Client: My target is myoglobin: MGLSDGEWQLVLNAWGKVETDVAGHGQEVLIRLFTGHPETLEKFDKFKHLKTEAEMKASEDLKKHGNTVLTALGGILKKKGHHEAEVKHLAESHANKHKIPVKYLEFISDAIIHVLHDKHPSDFGADAQAAMSKALELFRNEMAAQYKVLGFHG

My starting nanobody is: QVQLQESGGGLVQAGGSLRLSCAASGRTSRIYAIGWFRKAPGKEREFVAAIKRLIPKTYYADSVKGRFAFSRDNAKNTVYLQMNSLKPEDTAVYYCVASENYGEIGSSDSPYAYWGQGTQVTVSS

Structure prediction before any mutation:
Amino acid sequence: MGLSDGEWQLVLNAWGKVETDVAGHGQEVLIRLFTGHPETLEKFDKFKHLKTEAEMKASEDLKKHGNTVLTALGGILKKKGHHEAEVKHLAESHANKHKIPVKYLEFISDAIIHVLHDKHPSDFGADAQAAMSKALELFRNEMAAQYKVLGFHG
Amino acid sequence: QVQLQESGGGLVQAGGSLRLSCAASGRTSRIYAIGWFRKAPGKEREFVAAIKRLIPKTYYADSVKGRFAFSRDNAKNTVYLQMNSLKPEDTAVYYCVASENYGEIGSSDSPYAYWGQGTQVTVSS
Repeated sequence: MGLSDGEWQLVLNAWGKVETDVAGHGQEVLIRLFTGHPETLEKFDKFKHLKTEAEMKASEDLKKHGNTVLTALGGILKKKGHHEAEVKHLAESHANKHKIPVKYLEFISDAIIHVLHDKHPSDFGADAQAAMSKALELFRNEMAAQYKVLGFHG
Repeated sequence: QVQLQESGGGLVQAGGSLRLSCAASGRTSRIYAIGWFRKAPGKEREFVAAIKRLIPKTYYADSVKGRFAFSRDNAKNTVYLQMNSLKPEDTAVYYCVASENYGEIGSSDSPYAYWGQGTQVTVSS
């Protein structure tokens, strides 16, 4: 079962906060991913050399990639679950270019929720956290389905 | 920098119930998951259960699924483990643990950075 209209409203309100600084949020999301799951750096040749959080914060390429990731995800979230075409396109590029396993998408999802909480602590409460978790799980389920169609095993 | 305080252990007859509590304090902003491990005499420590801090997702070892349940009180920075239908095999010291790593949850080999002092649970026949 998908999200209710009220749950989508919570998701999209929270995403409005991301849109005040997409690149900044994307930067923090990737830093949390890489520091919390250092093995994920192996999938990113451009970022493998970054050894410390300070180096990650200084990387223009990392910030640019974070902006790209969250911009694409924002477009998907705005479809409110009617996102098969958008996710299919993303899955094709992710499977071919970066070969990102579905498990790493859960790590990115969790990082997004933590970054929203850290940057907007008074505005991103438990109901919004739960709604965003549901929306991101819906996205991951569609990605996994599209990976299966493409024959990718991660 | 993070301190974990367990409570709620004790002696109970088989089939009984206990509720463990774990209060977290200090620098909790980087905590990804809070959970429980247990150590019985002569056995390796084992994963029991965990919950993600901000995401409503819980994990249970197969040996406790359906009998143990997590809940939390965000106002008190406290998690609870309700333990029902207790068996003598559940006898152990139970440790509250916390992780800063987004890695594998539920592996007994997972490195948890913070450990409480433990609380004894004894289930008599």

Where does it sit?

Consultant: On a mostly helical surface that includes myoglobin's R32, H37, D110, I113 and H114. Numbering is sequential along each chain. All structures here are models, and binding effects are predicted from them rather than measured.

Client: The first design has S29→R in CDR1 and Y102→M in CDR3. S29 grazes myoglobin's R32 and D118; Y102 hydrogen-bonds to R32 and H37 and contacts A111 and H114. Does the modelled complex tighten or loosen?

Consultant: It tightens, making this the parent sequence. R29 meets myoglobin's D118 and forms a backbone hydrogen bond with R32. M102 keeps the backbone bond to H37 and reaches F107. Flexible methionine may fit better, but either mutation could be responsible.

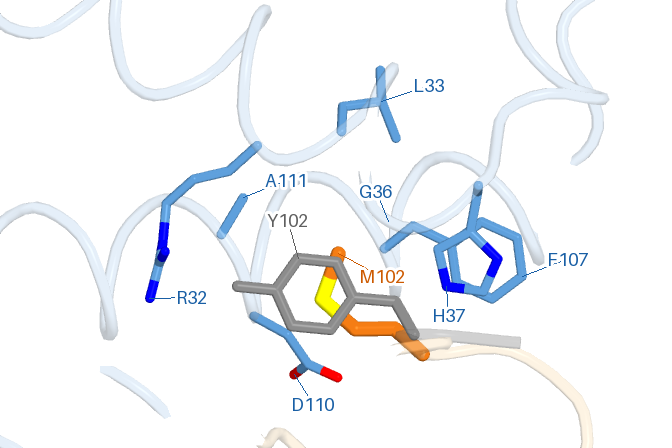
Y102→M near myoglobin's R32, H37 and F107, with the old side chain gray, the new orange and target residues blue. In every panel, a dashed line is a polar contact in that particular model; some don't hold up in repeat predictions, and the text doesn't count them.

Client: In CDR2, K52 forms salt bridges with myoglobin's E106 and D110, and L54 rests against I113, H114 and H117. Is K52→E with L54→Q predicted to bind better, worse or the same?

Consultant: Far worse, with no reliable pose. Glutamate probably repels those acids, while glutamine may weaken the nonpolar contact.

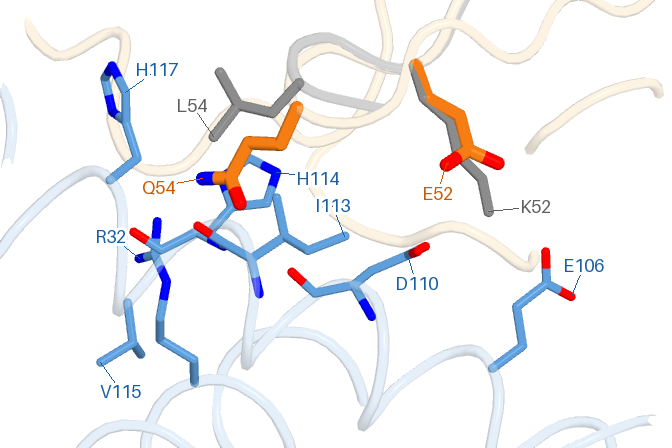
K52→E and L54→Q, overlaid on the earlier pose, near myoglobin's E106, D110 and I113.

Client: R29 contacts myoglobin's R32 and D118, and CDR2's I55 lies against D110 and I113. Is predicted binding worse after R29→N and I55→L?

Consultant: Yes, far worse. The binder's placement is uncertain, so contacts cannot explain why.

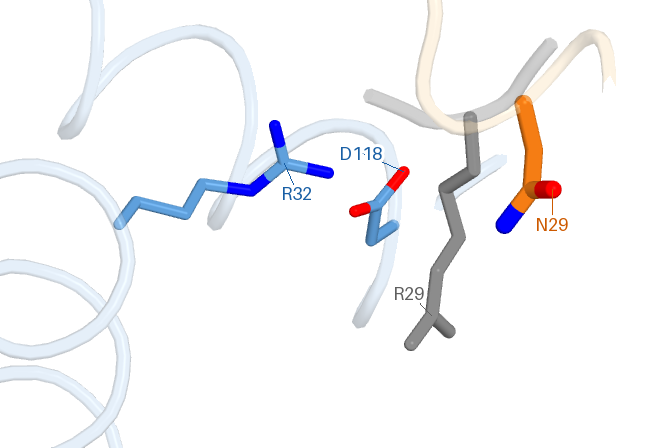
R29→N near myoglobin's R32 and D118.

Client: Neither I34 in CDR1 nor G106 in CDR3 steadily touches myoglobin. Do I34→M and G106→S tighten or loosen the modelled complex?

Consultant: They tighten it, and both join the parent sequence. Neither makes steady contact, so the effect may come through loop shape. Binder I55 gains myoglobin's S133 and G103 gains a backbone hydrogen bond to D110, while K52 loses its E106 bridge.

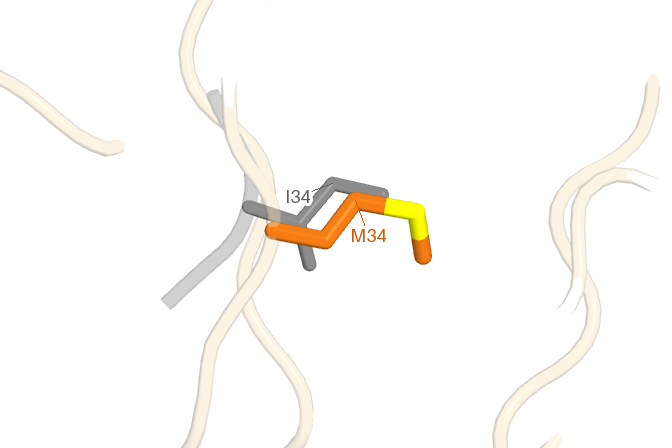
I34→M, with no myoglobin residue close enough to draw.

Client: CDR2's P56 rests on myoglobin's A130, and CDR3's G103 has that D110 bond. How does P56→Q with G103→K compare with the parent sequence?

Consultant: Predicted binding is far worse, and no convincing pose emerges. The loops may need proline's rigidity, glycine's backbone freedom, or both.

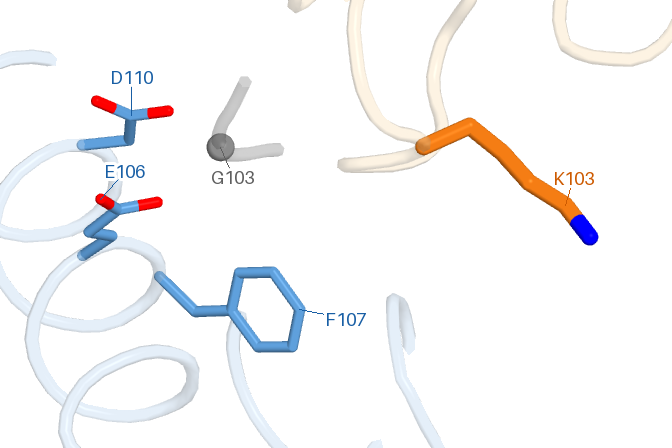
G103→K, overlaid on the earlier pose, near myoglobin's E106, F107 and D110.

Client: In CDR1, R30 bonds to myoglobin's T35 and E53; Y32 hydrogen-bonds to myoglobin's R32 and contacts D110 and H114. Is predicted binding worse after R30→Q and Y32→V?

Consultant: Yes, much worse. Q30 has no steady partner, and V32 keeps only H114. Losing both a charge pair and a broad aromatic contact is the likely cost.

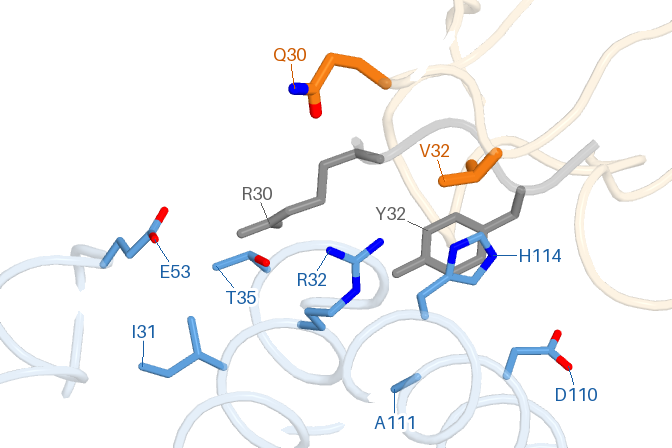
R30→Q and Y32→V near myoglobin's R32, E53 and H114.

Client: Returning to the contacts with myoglobin's A130 and D110, do P56→E and G103→P tighten or loosen the modelled complex?

Consultant: They loosen it greatly. E56 lacks steady contact, and P103 only brushes myoglobin's H37. The binder shifts, and its R29 loses the D118 salt bridge. Proline's constrained backbone may be incompatible with glycine's D110 bond.

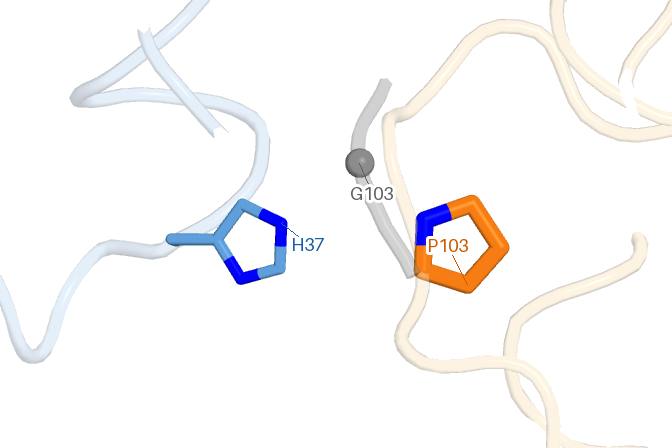
G103→P near myoglobin's H37, with the old binder overlaid on the new pose.

Client: At those same contacts, is P56→D with G103→L predicted to be better, worse or the same?

Consultant: Far worse. D56 loses A130, L103's backbone bonds to myoglobin's H37 instead of D110, and binder R30 loses T35 and E53. Altered loop geometry seems plausible, though the two mutations remain entangled.

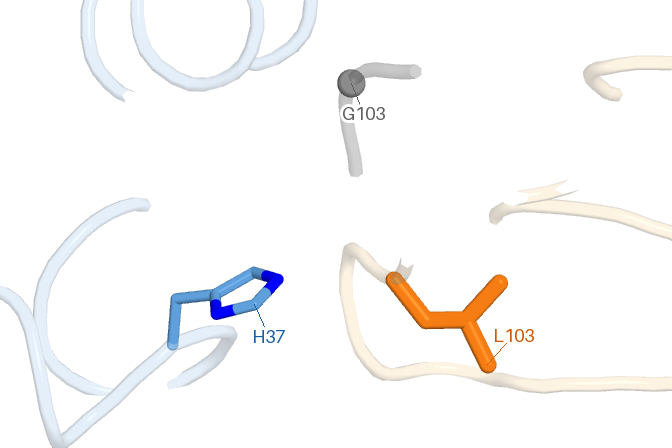
G103→L near myoglobin's H37, with the old binder overlaid on the new pose.

Client: I55 touches myoglobin's D110, I113 and S133, while CDR3's N101 skims H37. Is predicted binding worse after I55→V and N101→Q?

Consultant: No, it is better, and this becomes the parent sequence. V55 retains I113 and S133, while Q101 settles against H37. Glutamine's extra reach may help, and valine preserves isoleucine's branching near the backbone.

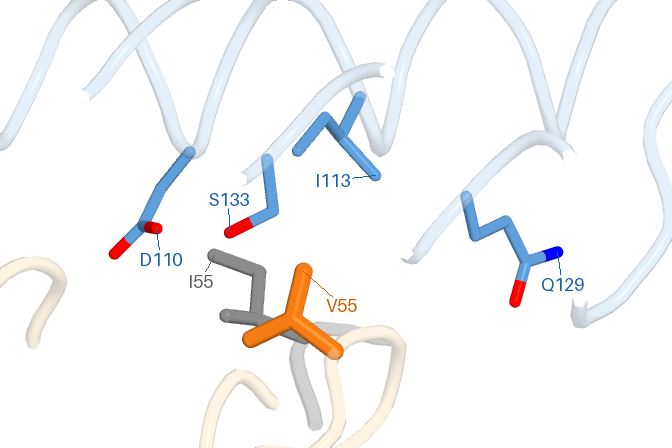
I55→V near myoglobin's D110, I113 and S133.

Client: R30 pairs with myoglobin's E53, and P56 still meets A130. Do R30→Q and P56→K tighten or loosen the modelled complex?

Consultant: They loosen it. Q30 only grazes myoglobin's R32, and K56 finds no steady partner. The lost contacts apparently outweigh gains such as binder R53's hydrogen bond to H114.

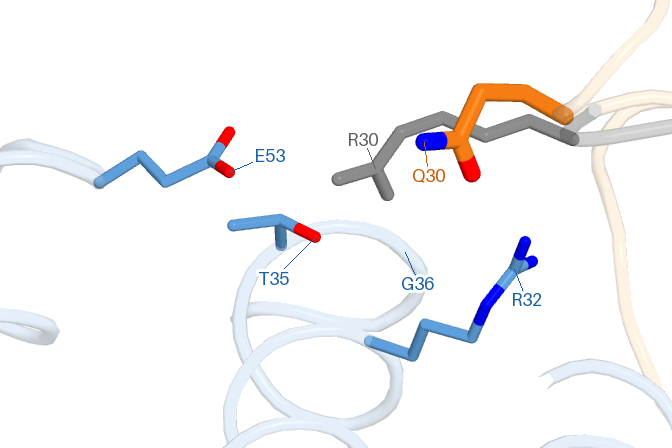
R30→Q near myoglobin's R32, T35 and E53.

Client: L54 nestles against myoglobin's I113, H114, H117 and Q129; CDR3's E104 hardly reaches E106. Is L54→F with E104→I predicted to be better, worse or the same?

Consultant: Far worse. F54 loses I113, I104 merely brushes myoglobin's F107, and binder Y32 loses its packing against D110. The rigid ring may fit less well than leucine, though I104 could share the blame.

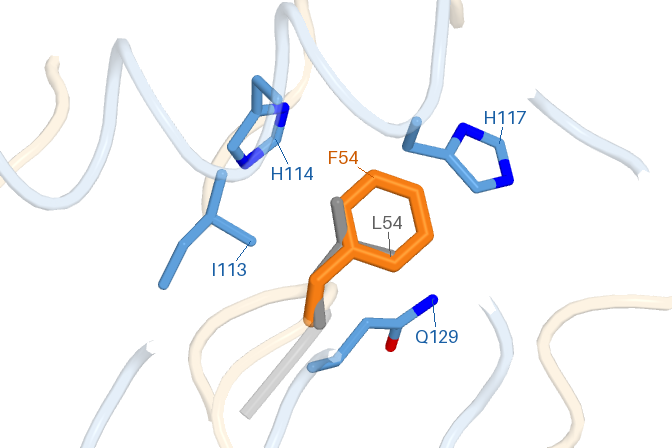
L54→F near myoglobin's I113, H114, H117 and Q129.

Client: R29 pairs with myoglobin's D118 and has a backbone bond to the like-charged R32; CDR2's K57 skims E137. Is predicted binding worse after R29→S and K57→R?

Consultant: No, about the same, so the parent sequence stays. S29 has backbone bonds with myoglobin's R32 and H114. R57 forms a salt bridge with E137 but approaches myoglobin's positive R140. One bridge may simply offset the loss of another.

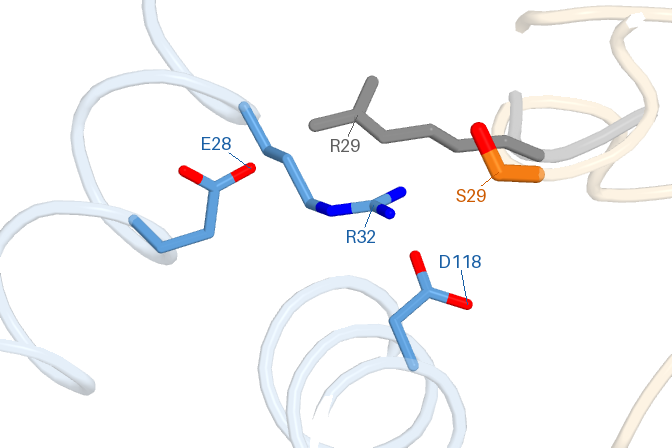
R29→S near myoglobin's E28, R32 and D118.

Client: CDR1's I31 lightly touches myoglobin's H114, and L54 covers the patch around I113. Do I31→S and L54→N tighten or loosen the modelled complex?

Consultant: They loosen it greatly, leaving no dependable pose. Asparagine, like glutamine, may be too polar to replace leucine, although S31 may also contribute.

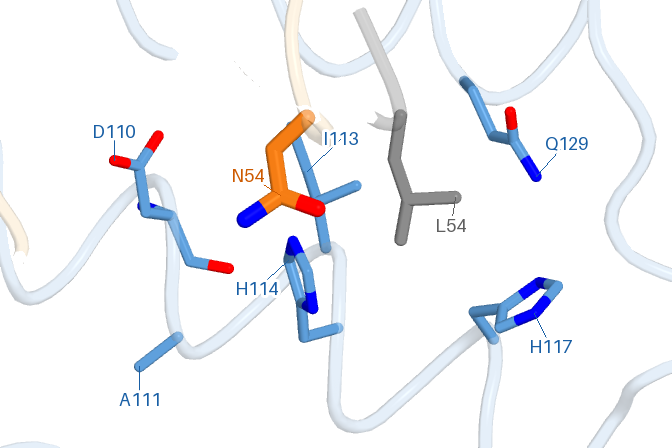
L54→N, overlaid on the earlier pose, near myoglobin's I113, H114 and H117.

Client: M102 lies against myoglobin's H37, F107, D110 and A111, and G103 bonds to D110. Is M102→S with G103→F predicted to be better, worse or the same?

Consultant: Far worse. S102 keeps only H37, while F103 loses the D110 bond and just grazes H37 and F107. Serine is probably too small to fill methionine's space.

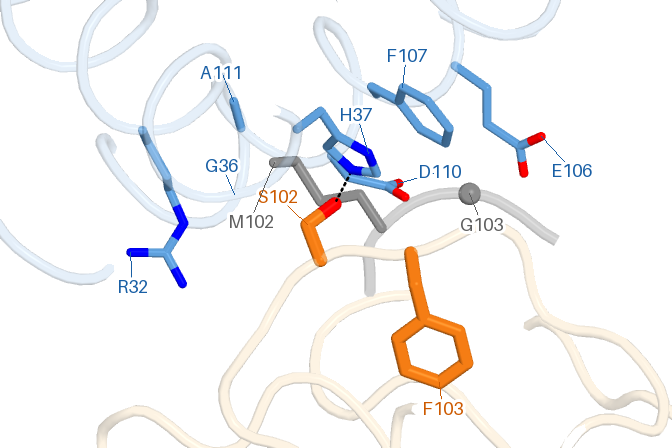
M102→S and G103→F near myoglobin's H37, F107 and D110.

Client: With P56 on myoglobin's A130 and M102 in the patch around F107, is predicted binding worse after P56→S and M102→G?

Consultant: Yes, far worse. S56 loses A130, G102 retains only the backbone bond to H37, and binder Y32 loses its bond to myoglobin's R32. Lost nonpolar packing is the likely cause.

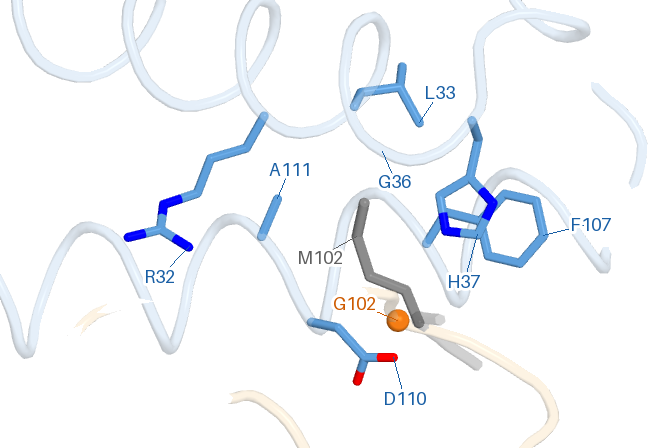
M102→G near myoglobin's H37, F107 and A111.

Client: Which design is best overall?

Consultant: The one carrying S29→R, I34→M, I55→V, N101→Q, Y102→M and G106→S. It is predicted to bind far better than the start, with a confidently modelled interface: QVQLQESGGGLVQAGGSLRLSCAASGRTRRIYAMGWFRKAPGKEREFVAAIKRLVPKTYYADSVKGRFAFSRDNAKNTVYLQMNSLKPEDTAVYYCVASEQMGEISSSDSPYAYWGQGTQVTVSS

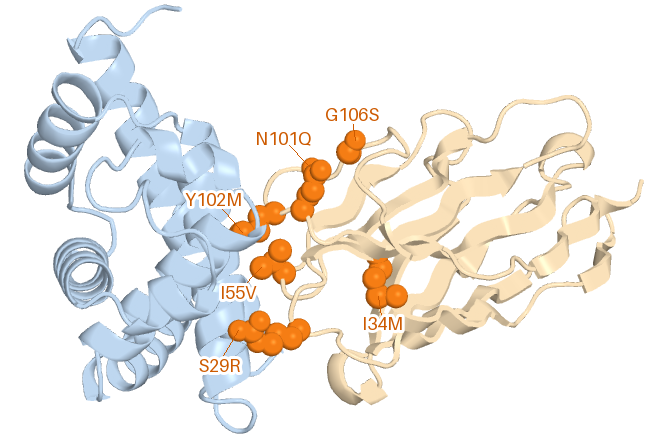
The final complex, with myoglobin pale blue, the binder pale orange and side chains differing from the start as orange spheres.

Client: What does this target want from a binder?

Consultant: The mutations come in pairs, so individual roles are inferred. The predictions favor nonpolar side chains of the right shape: M102 against myoglobin's H37, F107 and A111, L54 and V55 around I113, and P56 on A130. They also favor Q101 beside H37, aromatic Y32 against D110 and H114, and glycine at 103 for its backbone bond to D110.

Around these, they favor positive binder residues facing myoglobin's acids: R30 with E53, K52 with D110 and, more replaceably, R29 with D118. An extra salt bridge is no guarantee, since K52 regains E106 in several designs predicted to be far worse.

They argue against an acid at binder position 52, polar or aromatic residues at 54, shrinking Y32 or M102, and replacing R30, P56 or G103.